# Reworking an antibody Fv against the N-terminal domain of a Halogranum glutathione S-transferase

Target, the glutathione S-transferase N-terminal domain: MSDDEPTITLYRLQACPYCERVVRKLQECDVDYRSRFVEPMHSDRNVVKRISGKRSVPAIEDHSTGVTMSESANIVDYLEKTYGGAA

Starting Fv, heavy (H:) and light (L:) chains, each numbered sequentially: VH: QVQLVQSGGGVVQPRRSLRLSCAASGFTFSDAAMHWVRQAPGKGLEWVAVIMDSGIIKYYADSVKGRFTVSRDNSKNTLYLQMNSLRAEDTSVYYCARLKYTEDEDGRVLRMFDTWGQGTLVTVSS VL: QPVLTQPPSASGSPGQRVTISCSGSSSNIGSNGVNWYQQLPGTAPKLLIYSNNRRASGVPDRFSGSKSGTSASLAISGLQSEDEAVYYCAARPSIRRSVWVFGGGTKLTVL

Predicted complex (target, then binder):
């Protein structure tokens, strides 16, 4: 009990290279996050669809900014612009 | 076998500089956030600095900000602490430590200093 | 003043149970997990407990941790002479940066 609330929820699958790219960027930018592992079947990912408009992963919900998005390249760029140090 | 081996300590006069090194092996250094923690003689642990994976994002304790610089060379698996304008109160054993990330069953990221170097004594005396 | 407060010392006889407290605030212990580190004489700190109550690899189950509100506790049952050490609690502040605060340490003496 009493764990810190995360800044970002990352919707992901295990062994997903695009998801791992986002995980590394989150750690590099020192962003607190929680992983939510979604259903393997694309059609079963209603939570992701509601959050990002697509059932694909990775997808994020940034609780501090209200931003939601999918596509690993978009997410990496967003994290760099929002949480990157000198930039 | 995860290991951090430190070097570079010694006795120096106030207002001089010293650079500490921490050589890593047994893990992917470029994936790890690295920290410095110090301990004055007979005193407790005091967090000093962190440098994130790529070396871009860094944070410092207020007590050393502006005087100490943490850096890393990922090609050499080595962490550094450049200590400038040294003061008597900087006298301490300096430890490097790896911050490990792991996930629990609910997807929460857990963080801990799971590996520490052996410590390097820095004595600042006139 | 230390952000996390520990008693400076504790003691017990072999076989007894000892607890070491760590008091913080809503911004650190109240919001984040607490880690415990053991420092044997003349050595570097070693991870004992993380995320309040999880034992690090190789740590005997006679070491346990707990957290309630803004306070945490390390318990050592079946106290042994090799448990004589300084014990530190640690937590992140509630700000979202990789900074840490340590308690002042509790020196445990085995009588």
């Amino acid at each position: 009990m009493s764990d810190d609330e995360p800044t970002i929820t990352l919707y992901r699958l295990q062994a997903c290279p695009y998801c791992e790219r986002v995980v590394r960027k989150l750690q590099e930018c020192d962003v607190d996050y929680r992983s939510r592992f979604v259903e393997p079947m694309h059609s079963d990912r209603n939570v992701v669809k509601r959050i990002s408009g697509k059932r694909s992963v990775p997808a994020i919900e940034d609780h501090s900014t209200g931003v939601t998005m999918s596509e690993s390249a978009n997410i990496v760029d967003y994290l760099e612009k929002t949480y990157g140090g000198a930039a | 076998q995860v290991q951090l081996v430190q070097s570079g300590g010694g006795v120096v006069q106030p207002r001089r500089s010293l650079r500490l090194s921490c050589a890593a092996s047994g893990f992917t250094f470029s994936d790890a956030a690295m920290h410095w923690v110090r301990q004055a003689p007979g005193k407790g642990l005091e967090w000093v600095a962190v440098i994130m994976d790529s070396g871009i994002i860094k944070y410092y304790a207020d007590s050393v900000k502006g005087r100490f610089t943490v850096s890393r060379d990922n090609s050499k698996n080595t962490l550094y602490l450049q200590m400038n304008s040294l003061r008597a109160e900087d006298t301490s054993v300096y430890y490097c430590a790896r911050l490990k990330y792991t996930e629990d069953e609910d997807g929460r990221v857990l963080r801990m200093f799971d590996t520490w170097g052996q410590g390097t004594l820095v004595t600042v005396s006139s | 003043q230390p952000v996390l407060t520990q008693p400076p010392s504790a003691s017990g006889s072999p076989g007894q149970r000892v607890t070491i407290s760590c008091s913080g605030s809503s911004s650190n212990i109240g919001s984040n997990g607490v880690n415990w580190y053991q420092q044997l004489p003349g050595t570097a700190p070693k991870l004992l407990i993380y995320s309040n109550n999880r034992r690090a690899s190789g740590v005997p189950d006679r070491f346990s941790g707990s957290k309630s509100g803004t306070s945490a506790s390390l318990a050592i049952s079946g106290l042994q002479s090799e448990d004589e050490a300084v014990y530190y609690c640690a937590a992140r502040p509630s700000i979202r940066r990789s900074v840490w605060v340590f308690g002042g340490g509790t020196k445990l003496t085995v009588l």

The structures here are modelled, and every effect on binding is read from a computed interface score, not from an experiment.

## Step 1: H:Asp106Thr

H:Asp106Thr, in CDR-H3, is predicted to be damaging. In the starting design, H:Asp106 sits at the edge of the interface, with only glancing contact to target Arg34 and Ser35. With threonine there, the model no longer settles on a reliable placement for the antibody. A likely reason is charge: aspartate's negative charge suits a neighbourhood containing target Arg34, and threonine has none to offer. The starting design remains the parent.

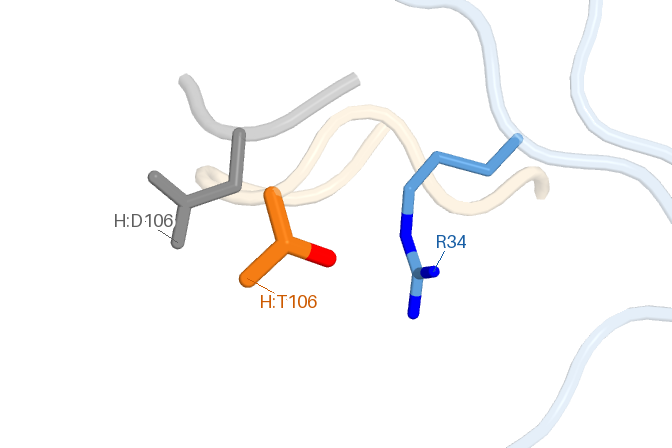
Close-up of H:Asp106Thr with target Arg34; the old side chain is gray, the new one orange and the target blue. Dashes in these pictures mark polar contacts in a single prediction; a bond that most other predictions lack is treated as absent in the text.

## Step 2: H:Ser54Phe

Predicted affinity falls with H:Ser54Phe, a mutation in CDR-H2. The parent's serine hydrogen-bonds to target Glu28, on a helix, and rests against it. The phenylalanine variant gives no dependable pose, so there are no new contacts to compare. Phenylalanine's side chain is bulky and cannot hydrogen-bond, which probably makes it a poor partner for a charged glutamate. The parent is unchanged.

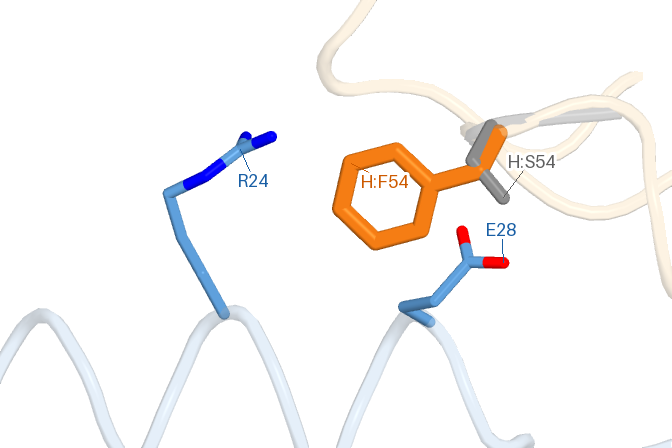
Close-up of H:Ser54Phe, laid onto the earlier design's pose, with target Arg24 and Glu28.

## Step 3: H:Asp53Glu

H:Asp53Glu ranks lower than the parent. H:Asp53 is next door in CDR-H2, where it lies against target Glu28 even though both carry a negative charge. Glutamate keeps that charge and adds length, and the modelled complex loses its well-defined arrangement. The mutation does nothing to relieve the clash of like charges, which may be why it doesn't help. Aspartate stays at position 53 for now.

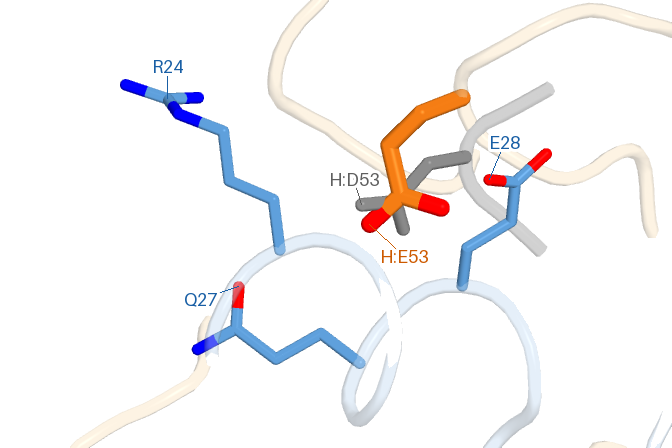
Close-up of H:Asp53Glu with target Arg24, Gln27 and Glu28.

## Step 4: H:Gly107His

H:Gly107His is predicted to be advantageous, and it becomes the new parent. Position 107 is in CDR-H3, beside a strand of the target. The glycine pairs with target Ser35 through a hydrogen bond between the two backbones, but has no side chain to add anything more. Histidine keeps that backbone pairing and also packs against target Ser35 and Phe37. The simplest inference is that an aromatic ring finds a useful surface here, next to another aromatic residue.

Other parts of the loop change too. H:Arg108 now packs on target Asp4, H:Val109 on target Asp32, and the side chain of H:Arg111 hydrogen-bonds to the backbone of target Val31. These may contribute to the gain.

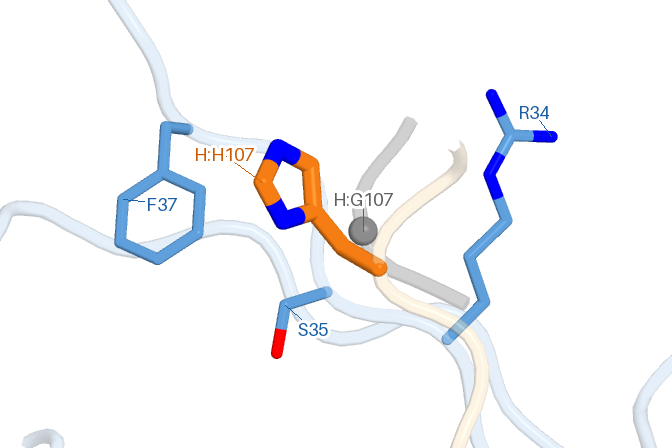
Close-up of H:Gly107His with target Arg34, Ser35 and Phe37.

## Step 5: L:Gly30Arg

L:Gly30Arg is predicted to be tolerated, with binding about level with the parent. This glycine is in CDR-L1, at the rim, where it just brushes target Asp3. The arginine makes equally slight contact, now with target Ser2. Opposite charges might suggest a salt bridge with Asp3, but the model shows none, which fits the flat result. The mutation isn't carried forward.

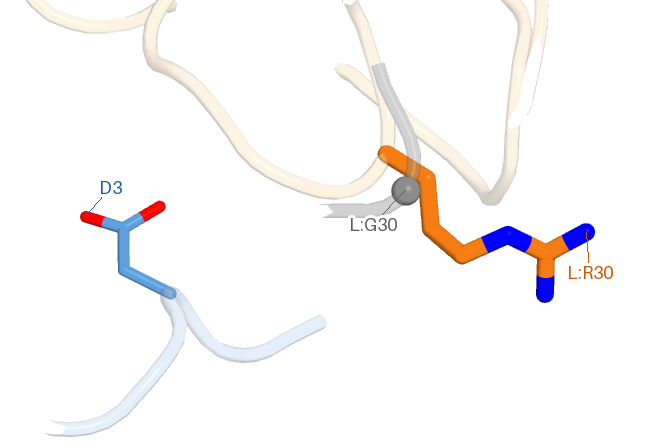
Close-up of L:Gly30Arg with target Asp3.

## Step 6: L:Arg92Phe

L:Arg92Phe is predicted to bind far more weakly. In the parent, this CDR-L3 arginine forms a salt bridge with target Asp30, in an acidic loop that also contains Asp32. Phenylalanine has no charge with which to replace that bond, and the predicted complex loses its clear pose. Losing a positive charge opposite an acidic loop is a plausible cause of the large drop. The arginine is kept.

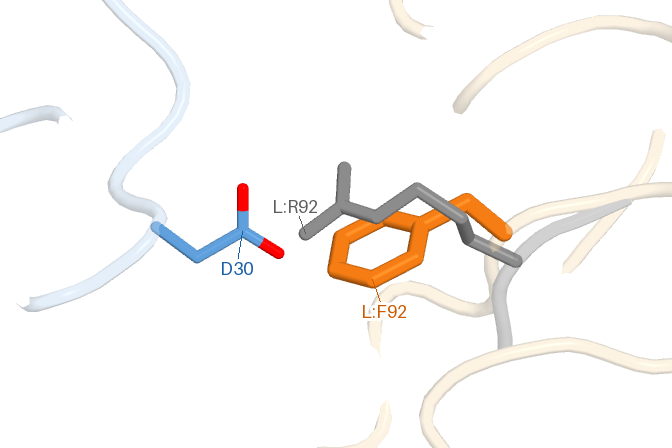
Close-up of L:Arg92Phe, laid onto the earlier design's pose, with target Asp30.

## Step 7: H:Arg108Leu

H:Arg108Leu leaves predicted affinity about where it was. The parent's arginine, in CDR-H3, does several things at once: it packs on target Asp4, Pro6 and Arg34, forms a salt bridge with target Asp32, and uses its side chain to hydrogen-bond to the backbone of Asp4. Leucine keeps all of the packing and loses both polar contacts.

Elsewhere, H:Asp31 lets go of target Arg24, and the backbone of L:Ser98 loses its hydrogen bond to target Asp30. So many losses would suggest a penalty, yet none is predicted. Perhaps the retained packing is what matters most at this position, though the contacts don't settle it. The parent keeps its arginine.

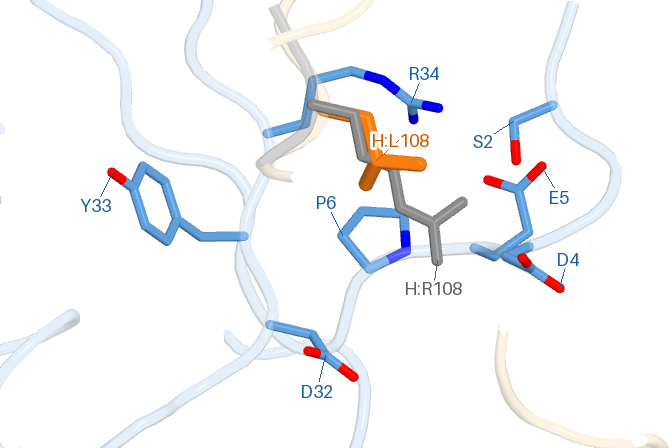
Close-up of H:Arg108Leu with target Ser2, Asp4, Glu5, Pro6, Asp32, Tyr33 and Arg34.

## Step 8: L:Gly30Phe

This second mutation at L:Gly30 is predicted to be severely damaging. The glycine still only grazes target Asp3, but with phenylalanine the model finds no trustworthy pose. Size alone is a weak explanation, because the large arginine of step 5 is tolerated at the same place. Phenylalanine differs in being hydrophobic, and a greasy ring beside an aspartate is probably unwelcome. The parent stands.

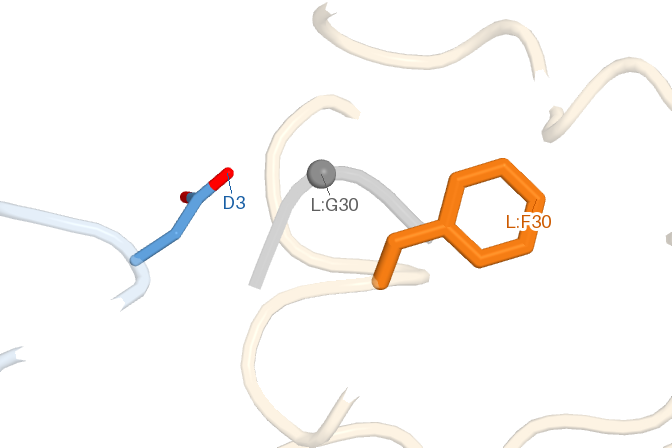
Close-up of L:Gly30Phe, laid onto the earlier design's pose, with target Asp3.

## Step 9: H:Asp53Tyr

H:Asp53Tyr ranks much higher than the parent and replaces it. By this stage H:Asp53 has a salt bridge with target Arg24, but it still sits close to the like-charged Glu28. Tyrosine gives up the salt bridge. In return it packs across target Arg24, Gln27 and Glu28, all on one helix, and hydrogen-bonds to Gln27.

Next to it, H:Asp31 loses its contacts with Arg24, while the backbone of H:Ser30 picks up a hydrogen bond to that same arginine. A reasonable reading is that a broad, neutral aromatic side chain covers this mixed-charge helix better than an acid does. Glutamate, which kept the negative charge in step 3, fits the same picture.

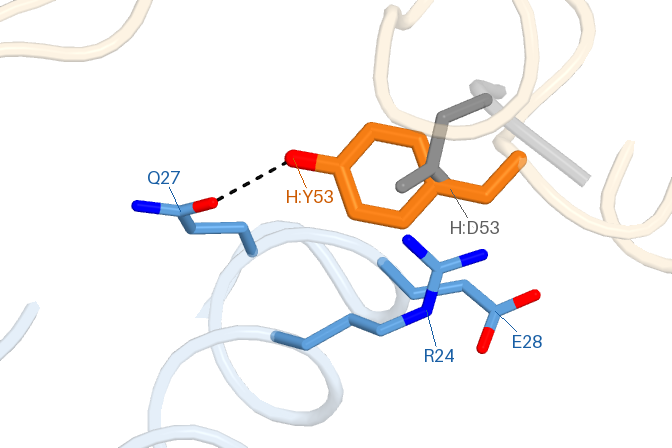
Close-up of H:Asp53Tyr with target Arg24, Gln27 and Glu28.

## Step 10: H:Tyr53Arg

Swapping the new tyrosine for arginine makes little predicted difference. H:Arg53 still packs on target Arg24 and Glu28, and its backbone hydrogen-bonds to Glu28. However, it loses the contacts with Gln27 and brings a positive charge close to Arg24. The backbone hydrogen bond from H:Ser30 to Arg24 disappears as well. Attraction to Glu28 may offset repulsion from Arg24, leaving no net gain. Tyrosine remains in the parent.

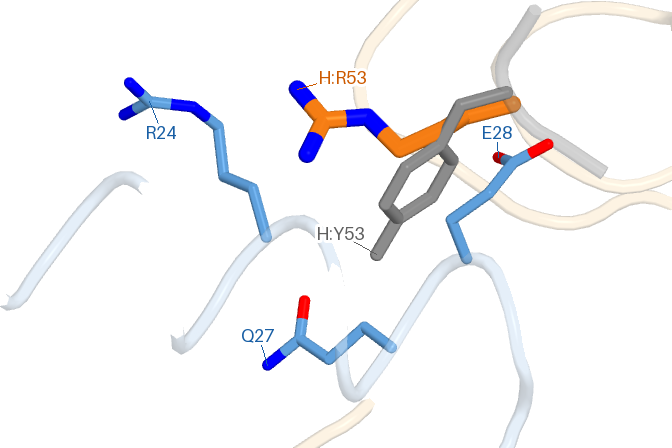
Close-up of H:Tyr53Arg with target Arg24, Gln27 and Glu28.

## Step 11: H:Val109Ile

H:Val109Ile is predicted to bind more weakly. This CDR-H3 valine pairs backbone to backbone with target Tyr33 and packs on both Tyr33 and Asp32. Isoleucine preserves the pairing and the contact with Tyr33 but no longer packs on Asp32. Further along the loop, H:Glu103 loses its hydrogen bond to target Ser35. The extra bulk, small as it is, may be enough to disturb a snug fit. Valine stays.

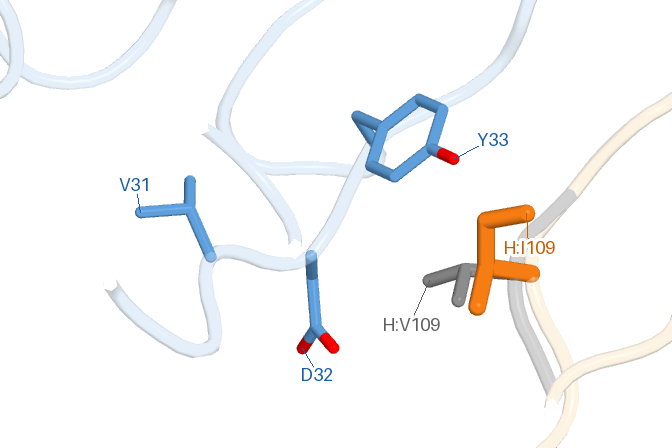
Close-up of H:Val109Ile with target Val31, Asp32 and Tyr33.

## Step 12: H:Met52Lys

With H:Met52Lys, predicted affinity rises, and the mutation joins the parent. The methionine, in CDR-H2, simply packs on target Glu28. Lysine keeps that contact and adds a salt bridge with target Asp30. A positive charge between two acidic residues is sensible chemistry, and probably accounts for the benefit.

It comes with some trading of partners. H:Ser54 loses its hydrogen bond to Glu28, and L:Arg92 and the backbone of L:Ser98 both release Asp30. The prediction still favors lysine overall.

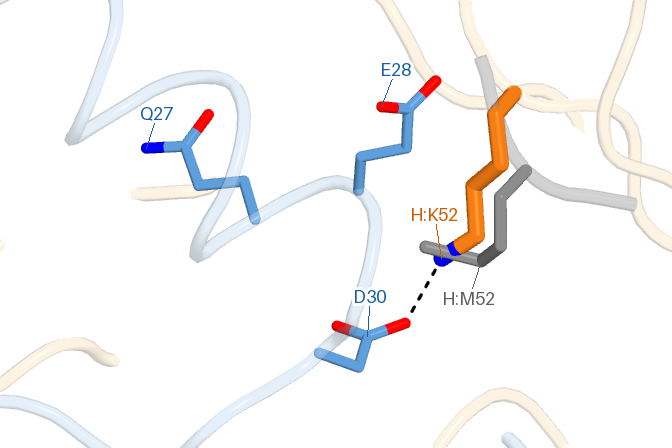
Close-up of H:Met52Lys with target Gln27, Glu28 and Asp30.

## Step 13: H:Tyr53Lys

H:Tyr53Lys is predicted to be highly damaging. In the current parent, H:Tyr53 packs on target Arg24; with lysine, the modelled complex has no well-defined pose. Lysine lacks the aromatic ring and puts a positive charge near Arg24, right beside the newly added H:Lys52. That crowding of charge may explain the fall. Arginine at this position did no harm in step 10, but methionine was then its neighbour, so the two results aren't directly comparable. Tyrosine is retained.

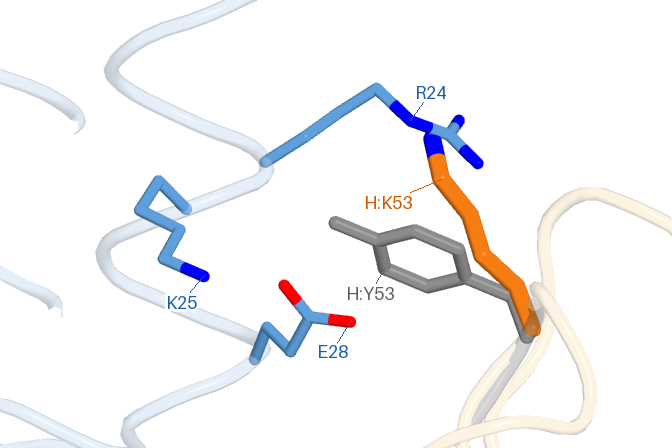
Close-up of H:Tyr53Lys, laid onto the earlier design's pose, with target Arg24, Lys25 and Glu28.

## Step 14: L:Arg97Gln

L:Arg97Gln ranks far below the parent. This CDR-L3 arginine reaches several parts of the target: its side chain hydrogen-bonds to the backbones of Cys29 and Tyr83, and it packs on Asp30, Tyr83 and Ala87. Glutamine makes a different, smaller set of contacts, hydrogen-bonding to target Thr7 and to the backbone of Asp32. On the heavy chain, H:Tyr101 loses its hydrogen bond to the backbone of target Gln27. Glutamine is shorter and uncharged, so it probably can't stand in for arginine here. The parent is unchanged.

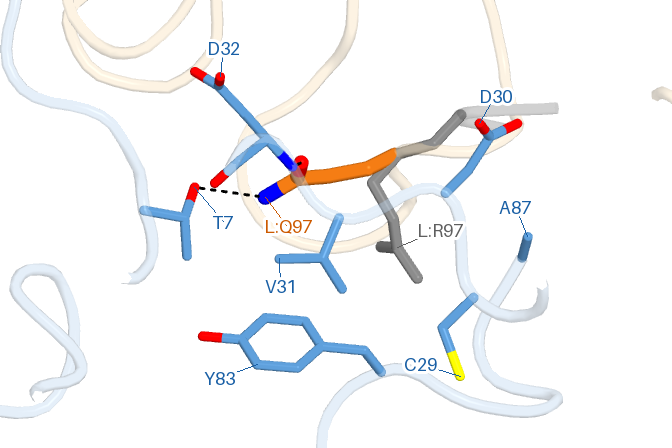
Close-up of L:Arg97Gln with target Thr7, Cys29, Asp30, Val31, Asp32, Tyr83 and Ala87.

## Step 15: L:Gly33Ser

L:Gly33Ser is predicted to be neutral. The CDR-L1 glycine has no lasting contact with the target, and serine only skims Asp3. The arginines around target Asp32 do change places: H:Arg111 and L:Arg92 gain salt bridges with it, while H:Arg108 loses its own. H:Arg111 also gives up its hydrogen bond to the backbone of target Val31. These gains and losses may roughly cancel. Glycine stays in the parent.

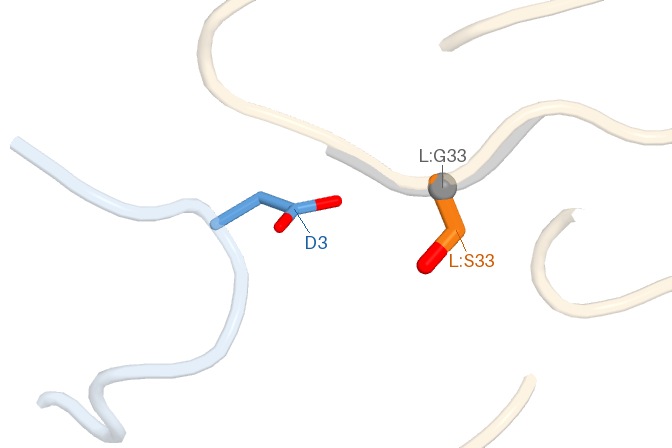
Close-up of L:Gly33Ser with target Asp3.

## Step 16: H:Lys52Arg

H:Lys52Arg is predicted to bind much more weakly, and the contacts don't explain why. Arginine keeps the salt bridge with target Asp30, packs on both Glu28 and Asp30, and hydrogen-bonds through its side chain to the backbone of Glu28. Three contacts lost in step 12 even return, from H:Ser54, L:Arg92 and L:Ser98. The one listed loss is the hydrogen bond from H:Tyr101 to Asp30, which seems a thin reason for so large a drop. Lysine is kept.

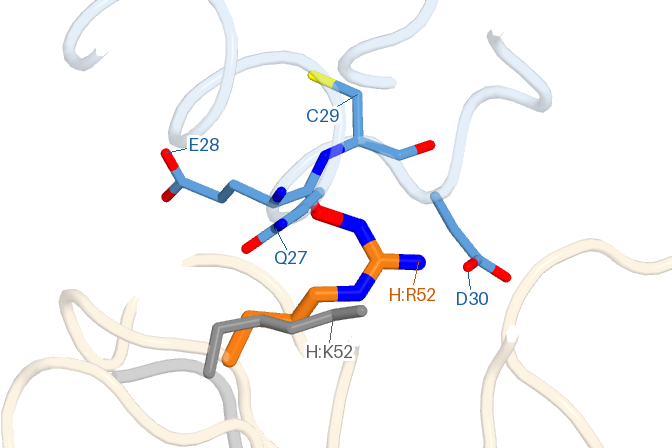
Close-up of H:Lys52Arg with target Gln27, Glu28, Cys29 and Asp30.

## Step 17: L:Gly30Glu

L:Gly30Glu leaves the predicted ranking essentially unchanged. Neither the glycine nor the glutamate holds a steady contact with the target in this parent. The only listed gain is elsewhere, where H:Tyr59 packs on target Gly85. A side chain that touches nothing would be expected to matter little. The parent carries through as it is.

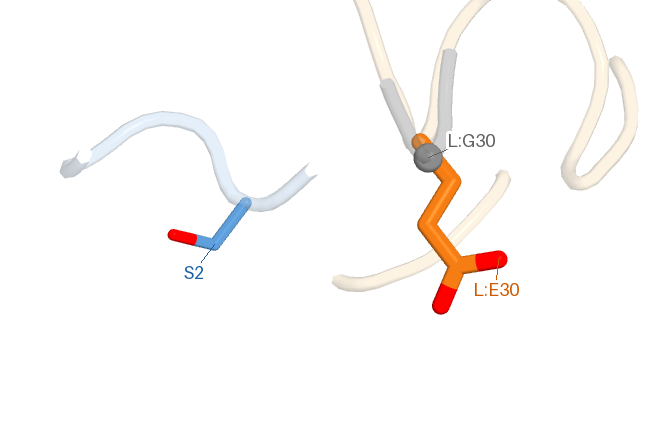
Close-up of L:Gly30Glu with target Ser2.

## The final design

The overall best design is the parent from step 12, which carries H:Gly107His, H:Asp53Tyr and H:Met52Lys. It is predicted to bind far more tightly than the starting Fv.

Final Fv: VH: QVQLVQSGGGVVQPRRSLRLSCAASGFTFSDAAMHWVRQAPGKGLEWVAVIKYSGIIKYYADSVKGRFTVSRDNSKNTLYLQMNSLRAEDTSVYYCARLKYTEDEDHRVLRMFDTWGQGTLVTVSS VL: QPVLTQPPSASGSPGQRVTISCSGSSSNIGSNGVNWYQQLPGTAPKLLIYSNNRRASGVPDRFSGSKSGTSASLAISGLQSEDEAVYYCAARPSIRRSVWVFGGGTKLTVL

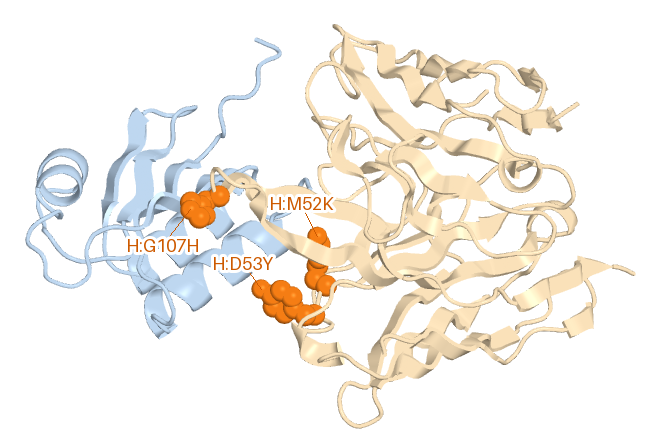
The whole final complex, with the target pale blue, the binder pale orange and the side chains that differ from the start shown as orange spheres.

## What this target wants from a binder

The predictions favor a binder that treats the target as three neighbouring surfaces. On the helix containing Arg24, Gln27 and Glu28, position H:53 does best with a neutral aromatic. Tyrosine outranks aspartate by a wide margin, glutamate is worse than aspartate, and lysine fails beside H:Lys52. Arginine matched tyrosine, but only while methionine was at position 52.

The acidic loop around Asp30 and Asp32 calls for positive charge, placed with care. Lysine is favored at H:52, yet arginine there is not, so charge alone isn't a sufficient guide. L:Arg92 and L:Arg97 both look worth keeping, given the large predicted losses when they are replaced by phenylalanine and glutamine respectively. H:Arg108 is more forgiving, since leucine does about as well.

Along the strand from Tyr33 to Phe37, CDR-H3 pairs through its backbone. Histidine at H:107 is favored for adding aromatic packing, and valine at H:109 is preferred to the slightly larger isoleucine. Aspartate at H:106, near Arg34, also ranks above threonine.

What to avoid, on these predictions, is acid at H:53 facing Glu28, phenylalanine at H:54, and a hydrophobic ring at L:30. The CDR-L1 rim otherwise offers little: arginine or glutamate at L:30 and serine at L:33 change almost nothing, so effort is better spent on the heavy-chain loops.